Designing a minibinder against TsaE

The target is the tRNA threonylcarbamoyladenosine biosynthesis protein TsaE from Flavobacteriaceae.

Target sequence: MKRNFQLSQIQDVAKEVIRNSPNKVLCLYGDMGVGKTTLVKALVKELGAVDEANSPTFGLVNEYSDENNNPLAYHFDFYRLNDEMEALDMGFEDYLNSDAWLFIEWPEKISSLLPEDAVGVFLHFIEESTRSIELNVS

Starting binder sequence: SLFRRIPDMSPEEVREAIDRRERYLREMFERLAEVKGATTPEEKAEYFQKFRESFARFRARVEAILAAQ

In silico complex, binder last:
């Protein structure tokens, strides 16, 4: 999957991302302000999430669940992470083994810990309101 | 995860896993450099160095796991 899109189209992009992802671990790459968090919010909405809660560990993880309190997705934001061992301490490998979607912002902060089959989502600025998105699947 | 499987892998399987990780990380940081707008050789070299450091950490962890056997 590779396309240009306007930010106003983000919900349609999220639907296409879900359809084209061969697994549930999505690593979001791109510069500050490119739309990573906006895309995550569109993704969790597309999955049908109705509740959001912070993880009790360090506030680095938001949990999204369905109406039956089943976890649908976890949103990691590693921007403020100083040491990738902190991700292990919070139980990152256990999240990888869950059946939920993982949306990981700033995955390069924990690059040595990422699964090789994680879907790379690359966001790039094109113009003021236009972005490019590409999924790199292995 | 891969690290949990390392103790049960043959030396050949470990080498293959290390090689796959190197290719994965190299590609990831090359693509990251592109989306971050790295255009000069110096800017690209910064991302190549990040790749090398990440791969070194991965290898060190594999070695530590094997040494604990």
């Amino acid at each position: 999957m590779k396309r240009n899109f306007q930010l106003s189209q983000i919900q349609d992009v999220a639907k296409e991302v879900i359809r084209n992802s061969p697994n549930k671990v999505l690593c979001l790459y791109g510069d500050m302000g490119v739309g990573k968090t906006t895309l995550v919010k569109a993704l969790v909405k597309e999955l049908g999430a109705v509740d959001e809660a912070n993880s009790p560990t360090f506030g680095l993880v938001n949990e999204y669940s369905d109406e039956n309190n089943n976890p649908l997705a976890y949103h990691f934001d590693f921007y403020r992470l100083n040491d990738e061992m902190e991700a292990l301490d919070m139980g990152f490998e256990d999240y990888l083994n869950s059946d939920a979607w993982l949306f990981i912002e700033w995955p390069e902060k924990i690059s040595s810990l990422l699964p090789e089959d994680a879907v790379g989502v690359f966001l790039h600025f094109i113009e003021e309101s236009t972005r490019s998105i590409e999924l790199n699947v292995s | 995860s891969l690290f949990r499987r390392i103790p049960d892998m043959s030396p050949e399987e470990v080498r293959e896993a290390i090689d796959r990780r190197e290719r994965y990380l190299r590609e990831m940081f090359e693509r990251l450099a592109e989306v971050k707008g790295a255009t000069t050789p110096e800017e690209k070299a910064e991302y190549f160095q990040k790749f090398r450091e990440s791969f070194a950490r991965f290898r060190a962890r594999v070695e530590a796991i094997l040494a604990a056997q």

All structures and changes in binding described here are computed predictions, not measurements.

Step 1. Problem: What does the replacement V35L, in helix 2 of the starting binder, do? Solution: It is predicted to strengthen binding. Valine rests against target Y29 and F122, while leucine keeps Y29 and exchanges F122 for G30 and H124. Binder K36 stops packing against target D31. The longer hydrophobic side chain probably fits this largely aromatic patch better, and the variant becomes the current lead.

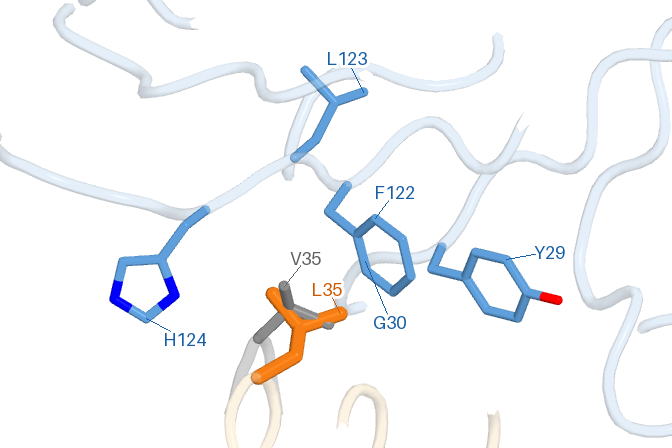
V35L, with the old side chain in gray, the new one in orange, and target Y29, G30, F122 and H124 in blue. Each close-up shows one of several predicted models, with close polar atoms joined by dashes; the text goes by what most predictions agree on, which may be fewer bonds.

Step 2. Problem: How does the current lead respond to R4V in helix 1 with R21M and M28R in helix 2? Solution: Predicted affinity falls sharply. The variant cannot be placed reliably, so its contacts are unknown. In the lead, binder R4 and R21 form salt bridges with target D94 and E116, respectively, and binder M28 touches target Y29 and S111. Removing those charges or burying a new one could each be responsible.

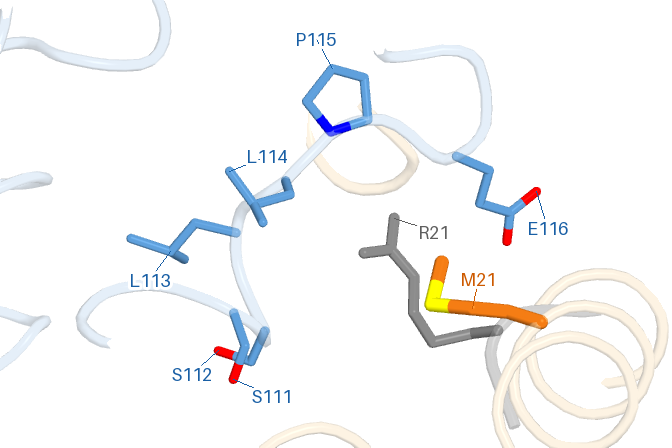
R21M, with the variant laid onto the earlier design's pose, beside target S111, L114 and E116.

Step 3. Problem: What follows from R31M in helix 2? Solution: Computed binding goes down, and the lead stays. Methionine still lies against target F122 and also reaches N136, but it cannot keep arginine's salt bridge to target E134. Binder R57 also loses its packing against target E84. In this design, the added contact apparently does not repay those losses.

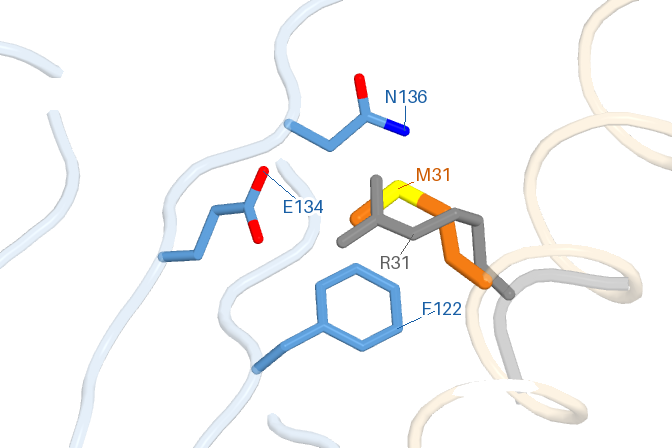
R31M beside target F122, E134 and N136.

Step 4. Problem: What happens when helix 2 takes R21H, L32M and L35P together? Solution: The set is expected to reduce affinity greatly. No dependable bound structure emerges. In the lead, R21 engages target L114 and E116, L32 touches target E108, and L35 covers target Y29, G30 and H124. Proline tends to disrupt helices, making it a plausible culprit, but its effect is not isolated.

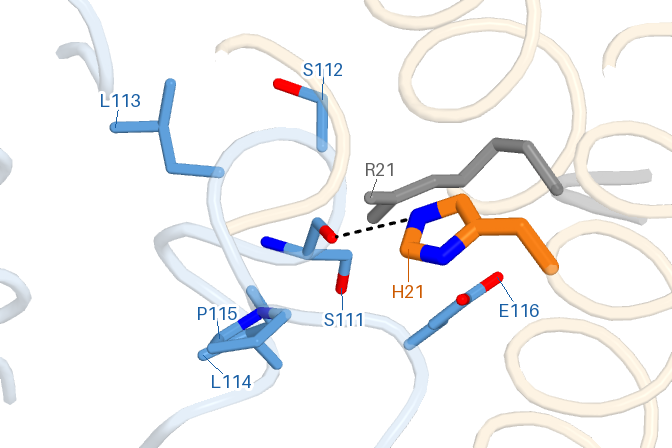
R21H near target S111, L114 and E116.

Step 5. Problem: How does M28L in helix 2 fare? Solution: It is expected to enhance affinity and joins L35 in the current lead. Leucine keeps methionine's contact with target Y29 but gives up S111. Elsewhere, binder R21 gains packing against target E116, while binder L32 loses target E108. These contacts do not clearly explain the gain, though the less flexible leucine may cost less to hold in place.

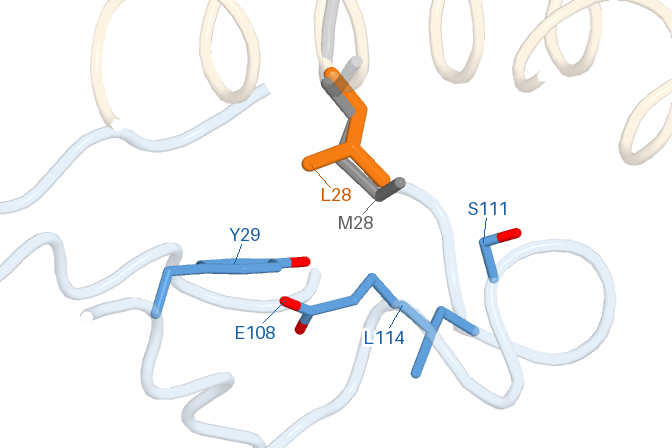
M28L among target Y29, E108, S111 and L114.

Step 6. Problem: What is the effect of R4Y in helix 1? Solution: Predicted affinity is about the same, so R4 stays. Arginine's salt bridge with target D94 gives way to a hydrogen bond, and the tyrosine also leans on target E93. These contacts seem to make up for the lost charge pairing.

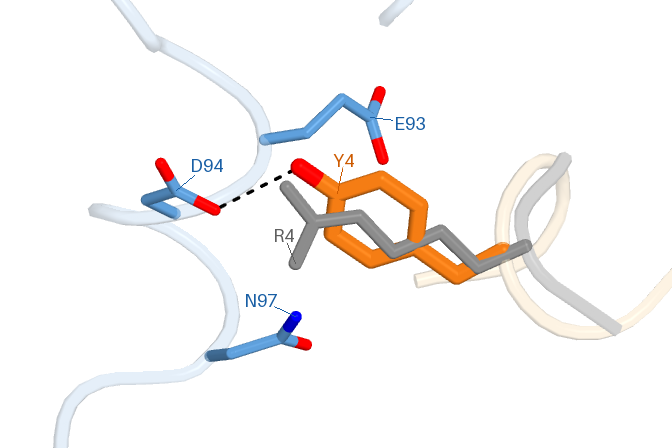
R4Y beside target E93, D94 and N97.

Step 7. Problem: What does L28Y do in helix 2? Solution: It is predicted to weaken binding severely. Leucine sits against target Y29, whereas the tyrosine variant has no trustworthy placement. Since both methionine and leucine are accommodated here, the site may be too tight for a rigid ring carrying a polar hydroxyl.

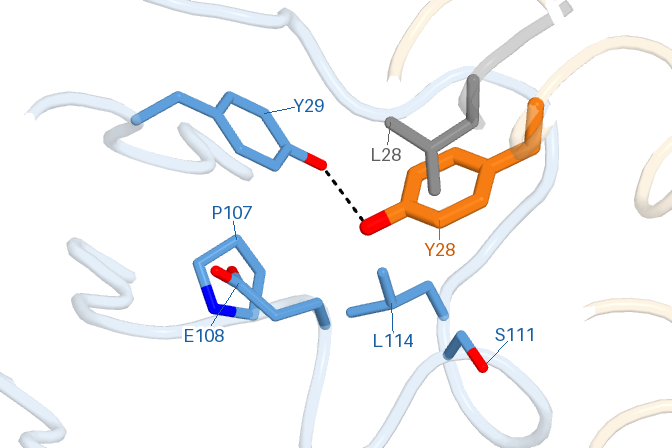
L28Y among target Y29, P107, E108, S111 and L114.

Step 8. Problem: How does Y24R, also in helix 2, compare with the current lead? Solution: Computed binding drops steeply. Tyrosine lies against target E116, but arginine contacts target S138 instead. Binder R21 also loses its salt bridge, packing and backbone hydrogen bond with target E116. A positive charge near a glutamate looks attractive, yet the ring probably does more by holding this region in position.

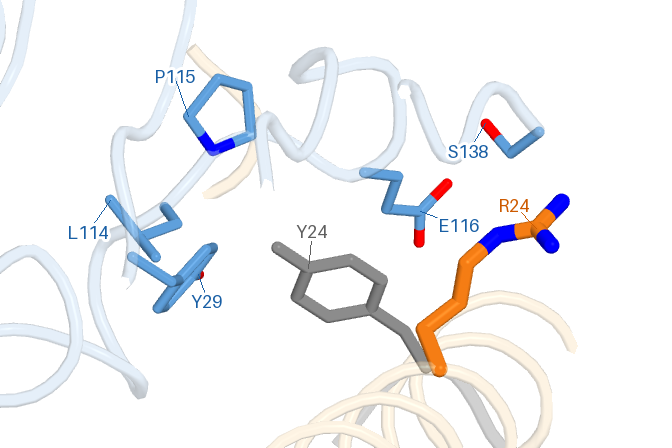
Y24R with target Y29, L114, E116 and S138.

Step 9. Problem: What comes of L35G in helix 2? Solution: Predicted affinity falls far below the lead's. Leucine's contacts with target Y29 and H124 vanish, and glycine makes no lasting contact of its own. Binder R21 also loses its salt bridge to target E116. Removing the side chain likely uncovers the aromatic patch and may loosen the helix.

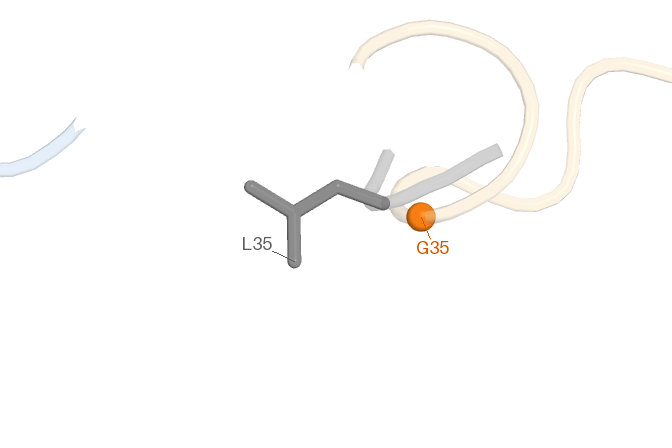
L35G, with the old binder laid onto the new pose and no target residue close enough to draw.

Step 10. Problem: What happens with K36Y in helix 2? Solution: It is predicted to boost binding. Lysine's salt bridge with target D31 is lost, but tyrosine lies against target G30 and D31 and hydrogen bonds to the G30 backbone and to E108. Binder R21 adds a hydrogen bond to the target S111 backbone. A ring with a polar tip seems to suit this loop better than a flexible charge, and the current lead now carries L28, L35 and Y36.

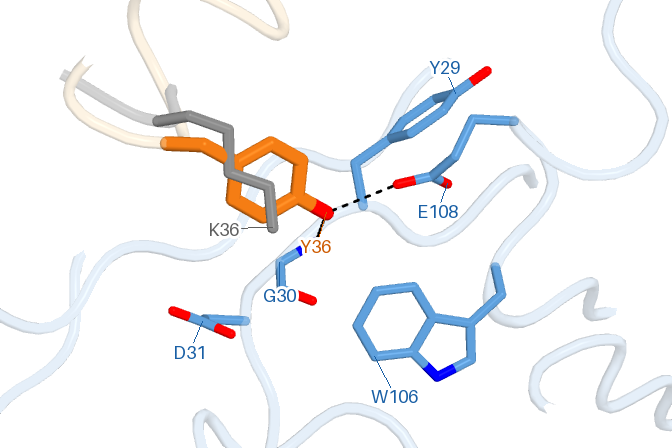
K36Y among target Y29, G30, D31, W106 and E108.

Step 11. Problem: What does R31M do in this updated lead? Solution: Computed binding is essentially unchanged, and R31 stays. As in step 3, methionine keeps target F122 and trades the E134 salt bridge for contact with N136. This time binder R57 keeps its packing against target E84, which may be why the same replacement carries no evident cost.

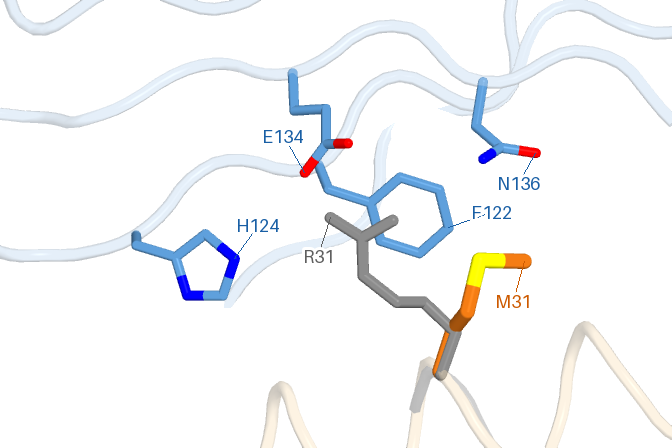
R31M near target F122, H124, E134 and N136.

Step 12. Problem: How does R31A in helix 2 fare alongside S54N and R57Q in helix 3? Solution: Together they are predicted to diminish binding greatly. Binder A31 and Q57 still touch target F122 and E84, respectively, but the salt bridges to target E134 and E84 are gone. Binder N54 keeps serine's hydrogen bond to target S111 but not to the S112 backbone. Binder F29 also loses target S111, and binder R61 its salt bridge to target E93. The losses probably add up.

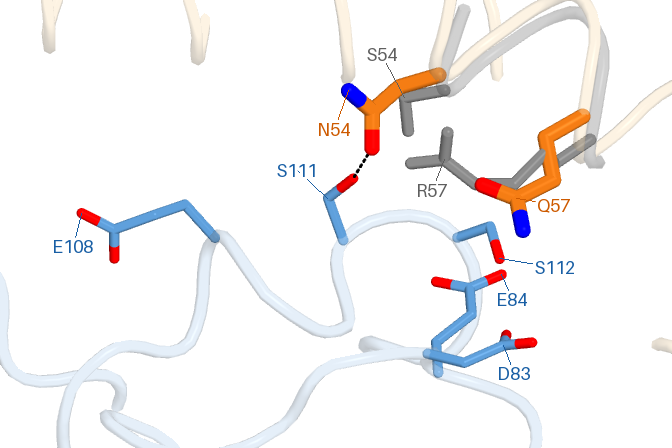
R57Q and S54N beside target E84, S111 and S112.

Step 13. Problem: What is the effect of R21Q alone in helix 2? Solution: It is expected to reduce affinity sharply. Arginine hydrogen bonds to the backbone of target S111 and L114, and holds E116 through packing, a backbone hydrogen bond and a salt bridge. Glutamine only grazes these residues. In this setting, the shorter, neutral side chain apparently cannot sustain the network.

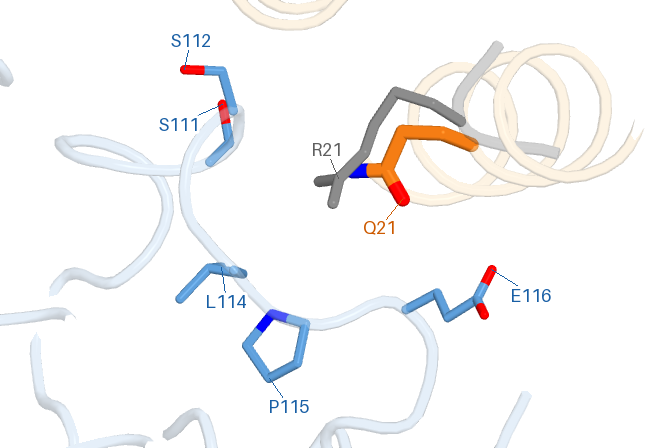
R21Q beside target S111, L114 and E116.

Step 14. Problem: How does the current lead respond to L35K in helix 2? Solution: Computed binding goes down by a wide margin. Leucine covers target Y29 and H124, while the lysine variant's position on the target is uncertain. A charged group is probably unwelcome on a patch that accepts valine and favors leucine.

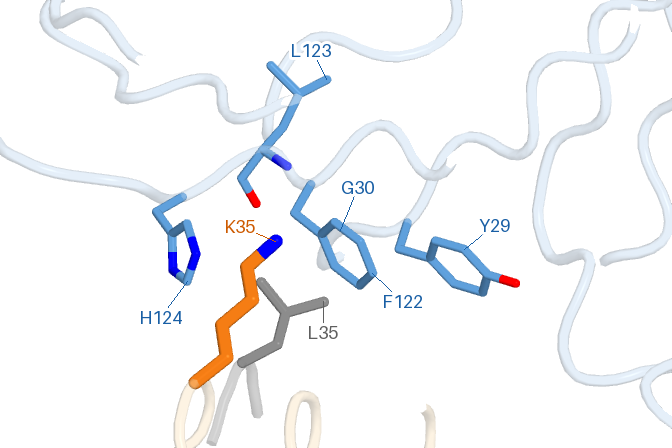
L35K, with the variant laid onto the earlier design's pose, near target Y29, F122 and H124.

Step 15. Problem: What follows from Y36I in helix 2 with S54M and R57L in helix 3? Solution: Predicted affinity falls steeply. Isoleucine keeps none of tyrosine's contacts with target G30, D31 and E108. Binder M54 touches target S111 without serine's hydrogen bonds, and binder L57 touches target E84 without the salt bridge. Although binder L35 gains target F122, hydrophobic contact seems a poor substitute for these polar interactions taken together.

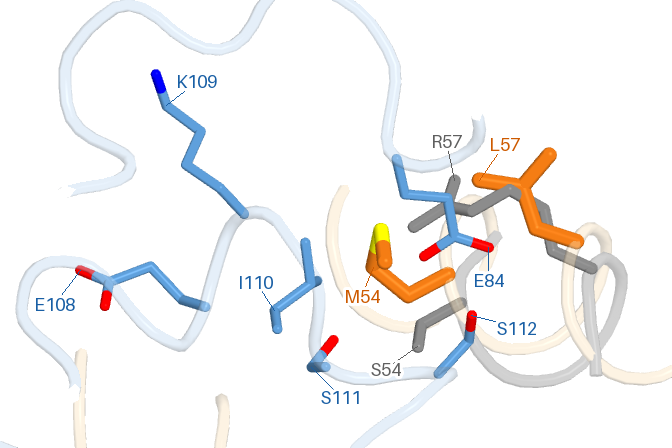
S54M and R57L near target E84, S111 and S112.

Step 16. Problem: What does L25F do in helix 2? Solution: It is predicted to weaken binding greatly. Leucine rests on target S111, and the variant yields no reliable complex to inspect. Both side chains are hydrophobic, so the likely difficulty is the size or shape of the ring.

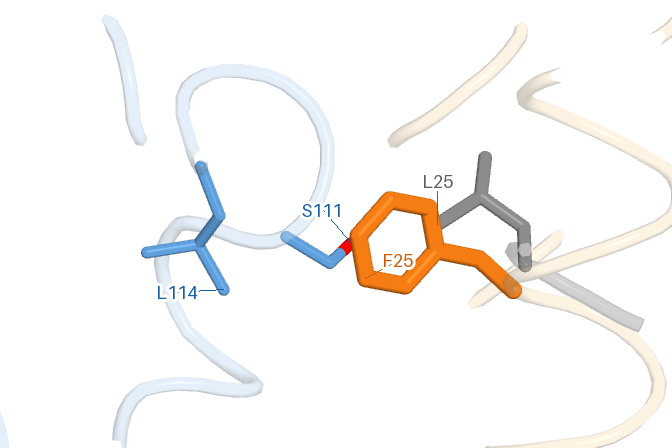
L25F beside target S111 and L114.

Step 17. Problem: What happens when helix 2 takes A17G, R21I and R31N? Solution: A large fall in affinity is predicted, and how the variant would sit is unresolved. Binder A17 only brushes target E116, but binder R21 and R31 form salt bridges with target E116 and E134. Losing both charges could matter, as could the low helix propensity of glycine and asparagine.

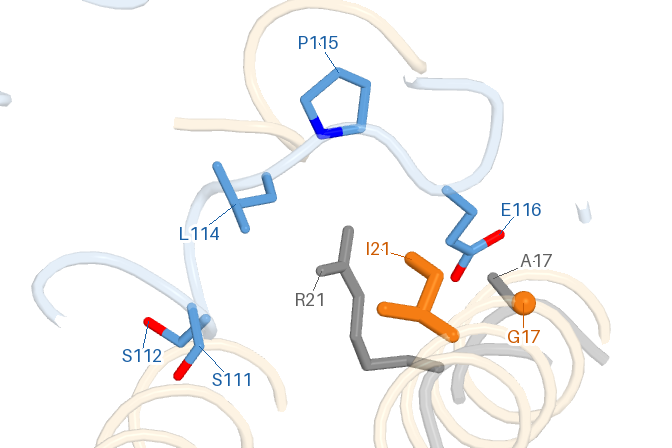
R21I and A17G, with the variant laid onto the earlier design's pose, near target S111, L114 and E116.

Step 18. Problem: How does E63A in helix 3 fare? Solution: Predicted affinity holds about level, and the lead stays. Neither glutamate nor alanine makes a persistent contact with the target, which probably explains why this charge matters little by itself.

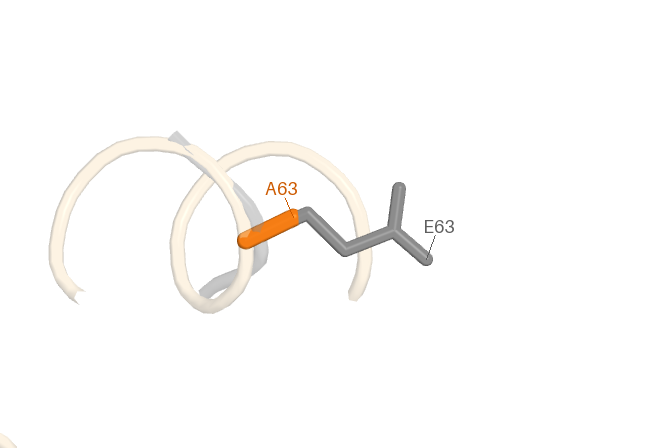
E63A, with no target residue near enough to be shown.

Step 19. Problem: What comes of combining R21Q and R31M in helix 2 with E63A in helix 3? Solution: Predicted affinity rises, and all three enter the current lead. Of arginine's contacts, binder Q21 keeps only the hydrogen bond to the target L114 backbone. Binder M31 keeps target F122 and trades E134 for N136, while binder A63 stays off the interface. New packing joins binder R4 to target D94, binder R20 to target E116, and binder Y24 to target L114, though binder R61 loses its salt bridge to target E93. Made singly in the same lead, R21Q is predicted to weaken binding greatly and the others to change it little. The gain thus belongs to the combination, perhaps through a small shift in seating, although the contacts do not fully explain it.

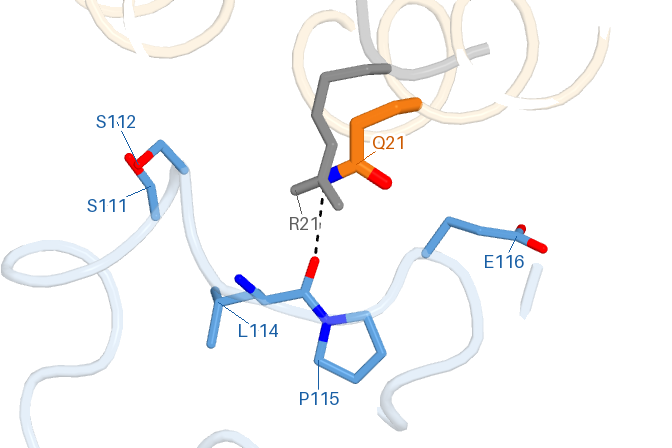
R21Q with target S111, S112, L114, P115 and E116.

The best design overall comes from step 19. It carries R21Q, M28L, R31M, V35L, K36Y and E63A, and is predicted to bind far more strongly than the starting binder.

Final binder sequence: SLFRRIPDMSPEEVREAIDRQERYLRELFEMLAELYGATTPEEKAEYFQKFRESFARFRARVAAILAAQ

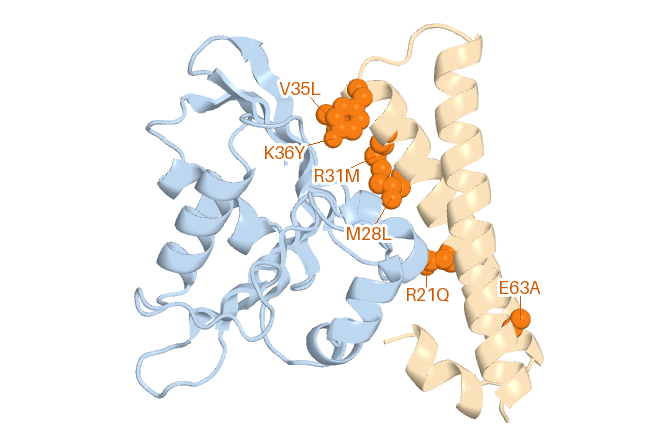
The whole final complex, with the target in pale blue, the binder in pale orange and the side chains that differ from the start as orange spheres.

The predictions favor a binder whose helix 2 presents closely fitting hydrophobic side chains: leucine at 28 and 35 against target Y29, and at 25 against target S111. They also favor tyrosine at binder 24, against target L114 and E116, and at binder 36, where it covers the target loop at G30 and D31 and hydrogen bonds to E108.

Around this core, the favored design keeps polar contacts. Binder S54 hydrogen bonds to target S111 and S112, binder R57 and R61 pair with target E84, and binder R20 pairs with target E116, though none of these is tested alone. Binder position 4 accepts arginine or tyrosine opposite target D94. Binder positions 21 and 31 depend on context, with glutamine and methionine favored over the arginines only when introduced together with E63A.

The predictions disfavor phenylalanine at binder 25, tyrosine at 28, arginine at 24, glycine or lysine at 35, and joint replacements that strip polar contacts from 54 and 57 along with 31 or 36.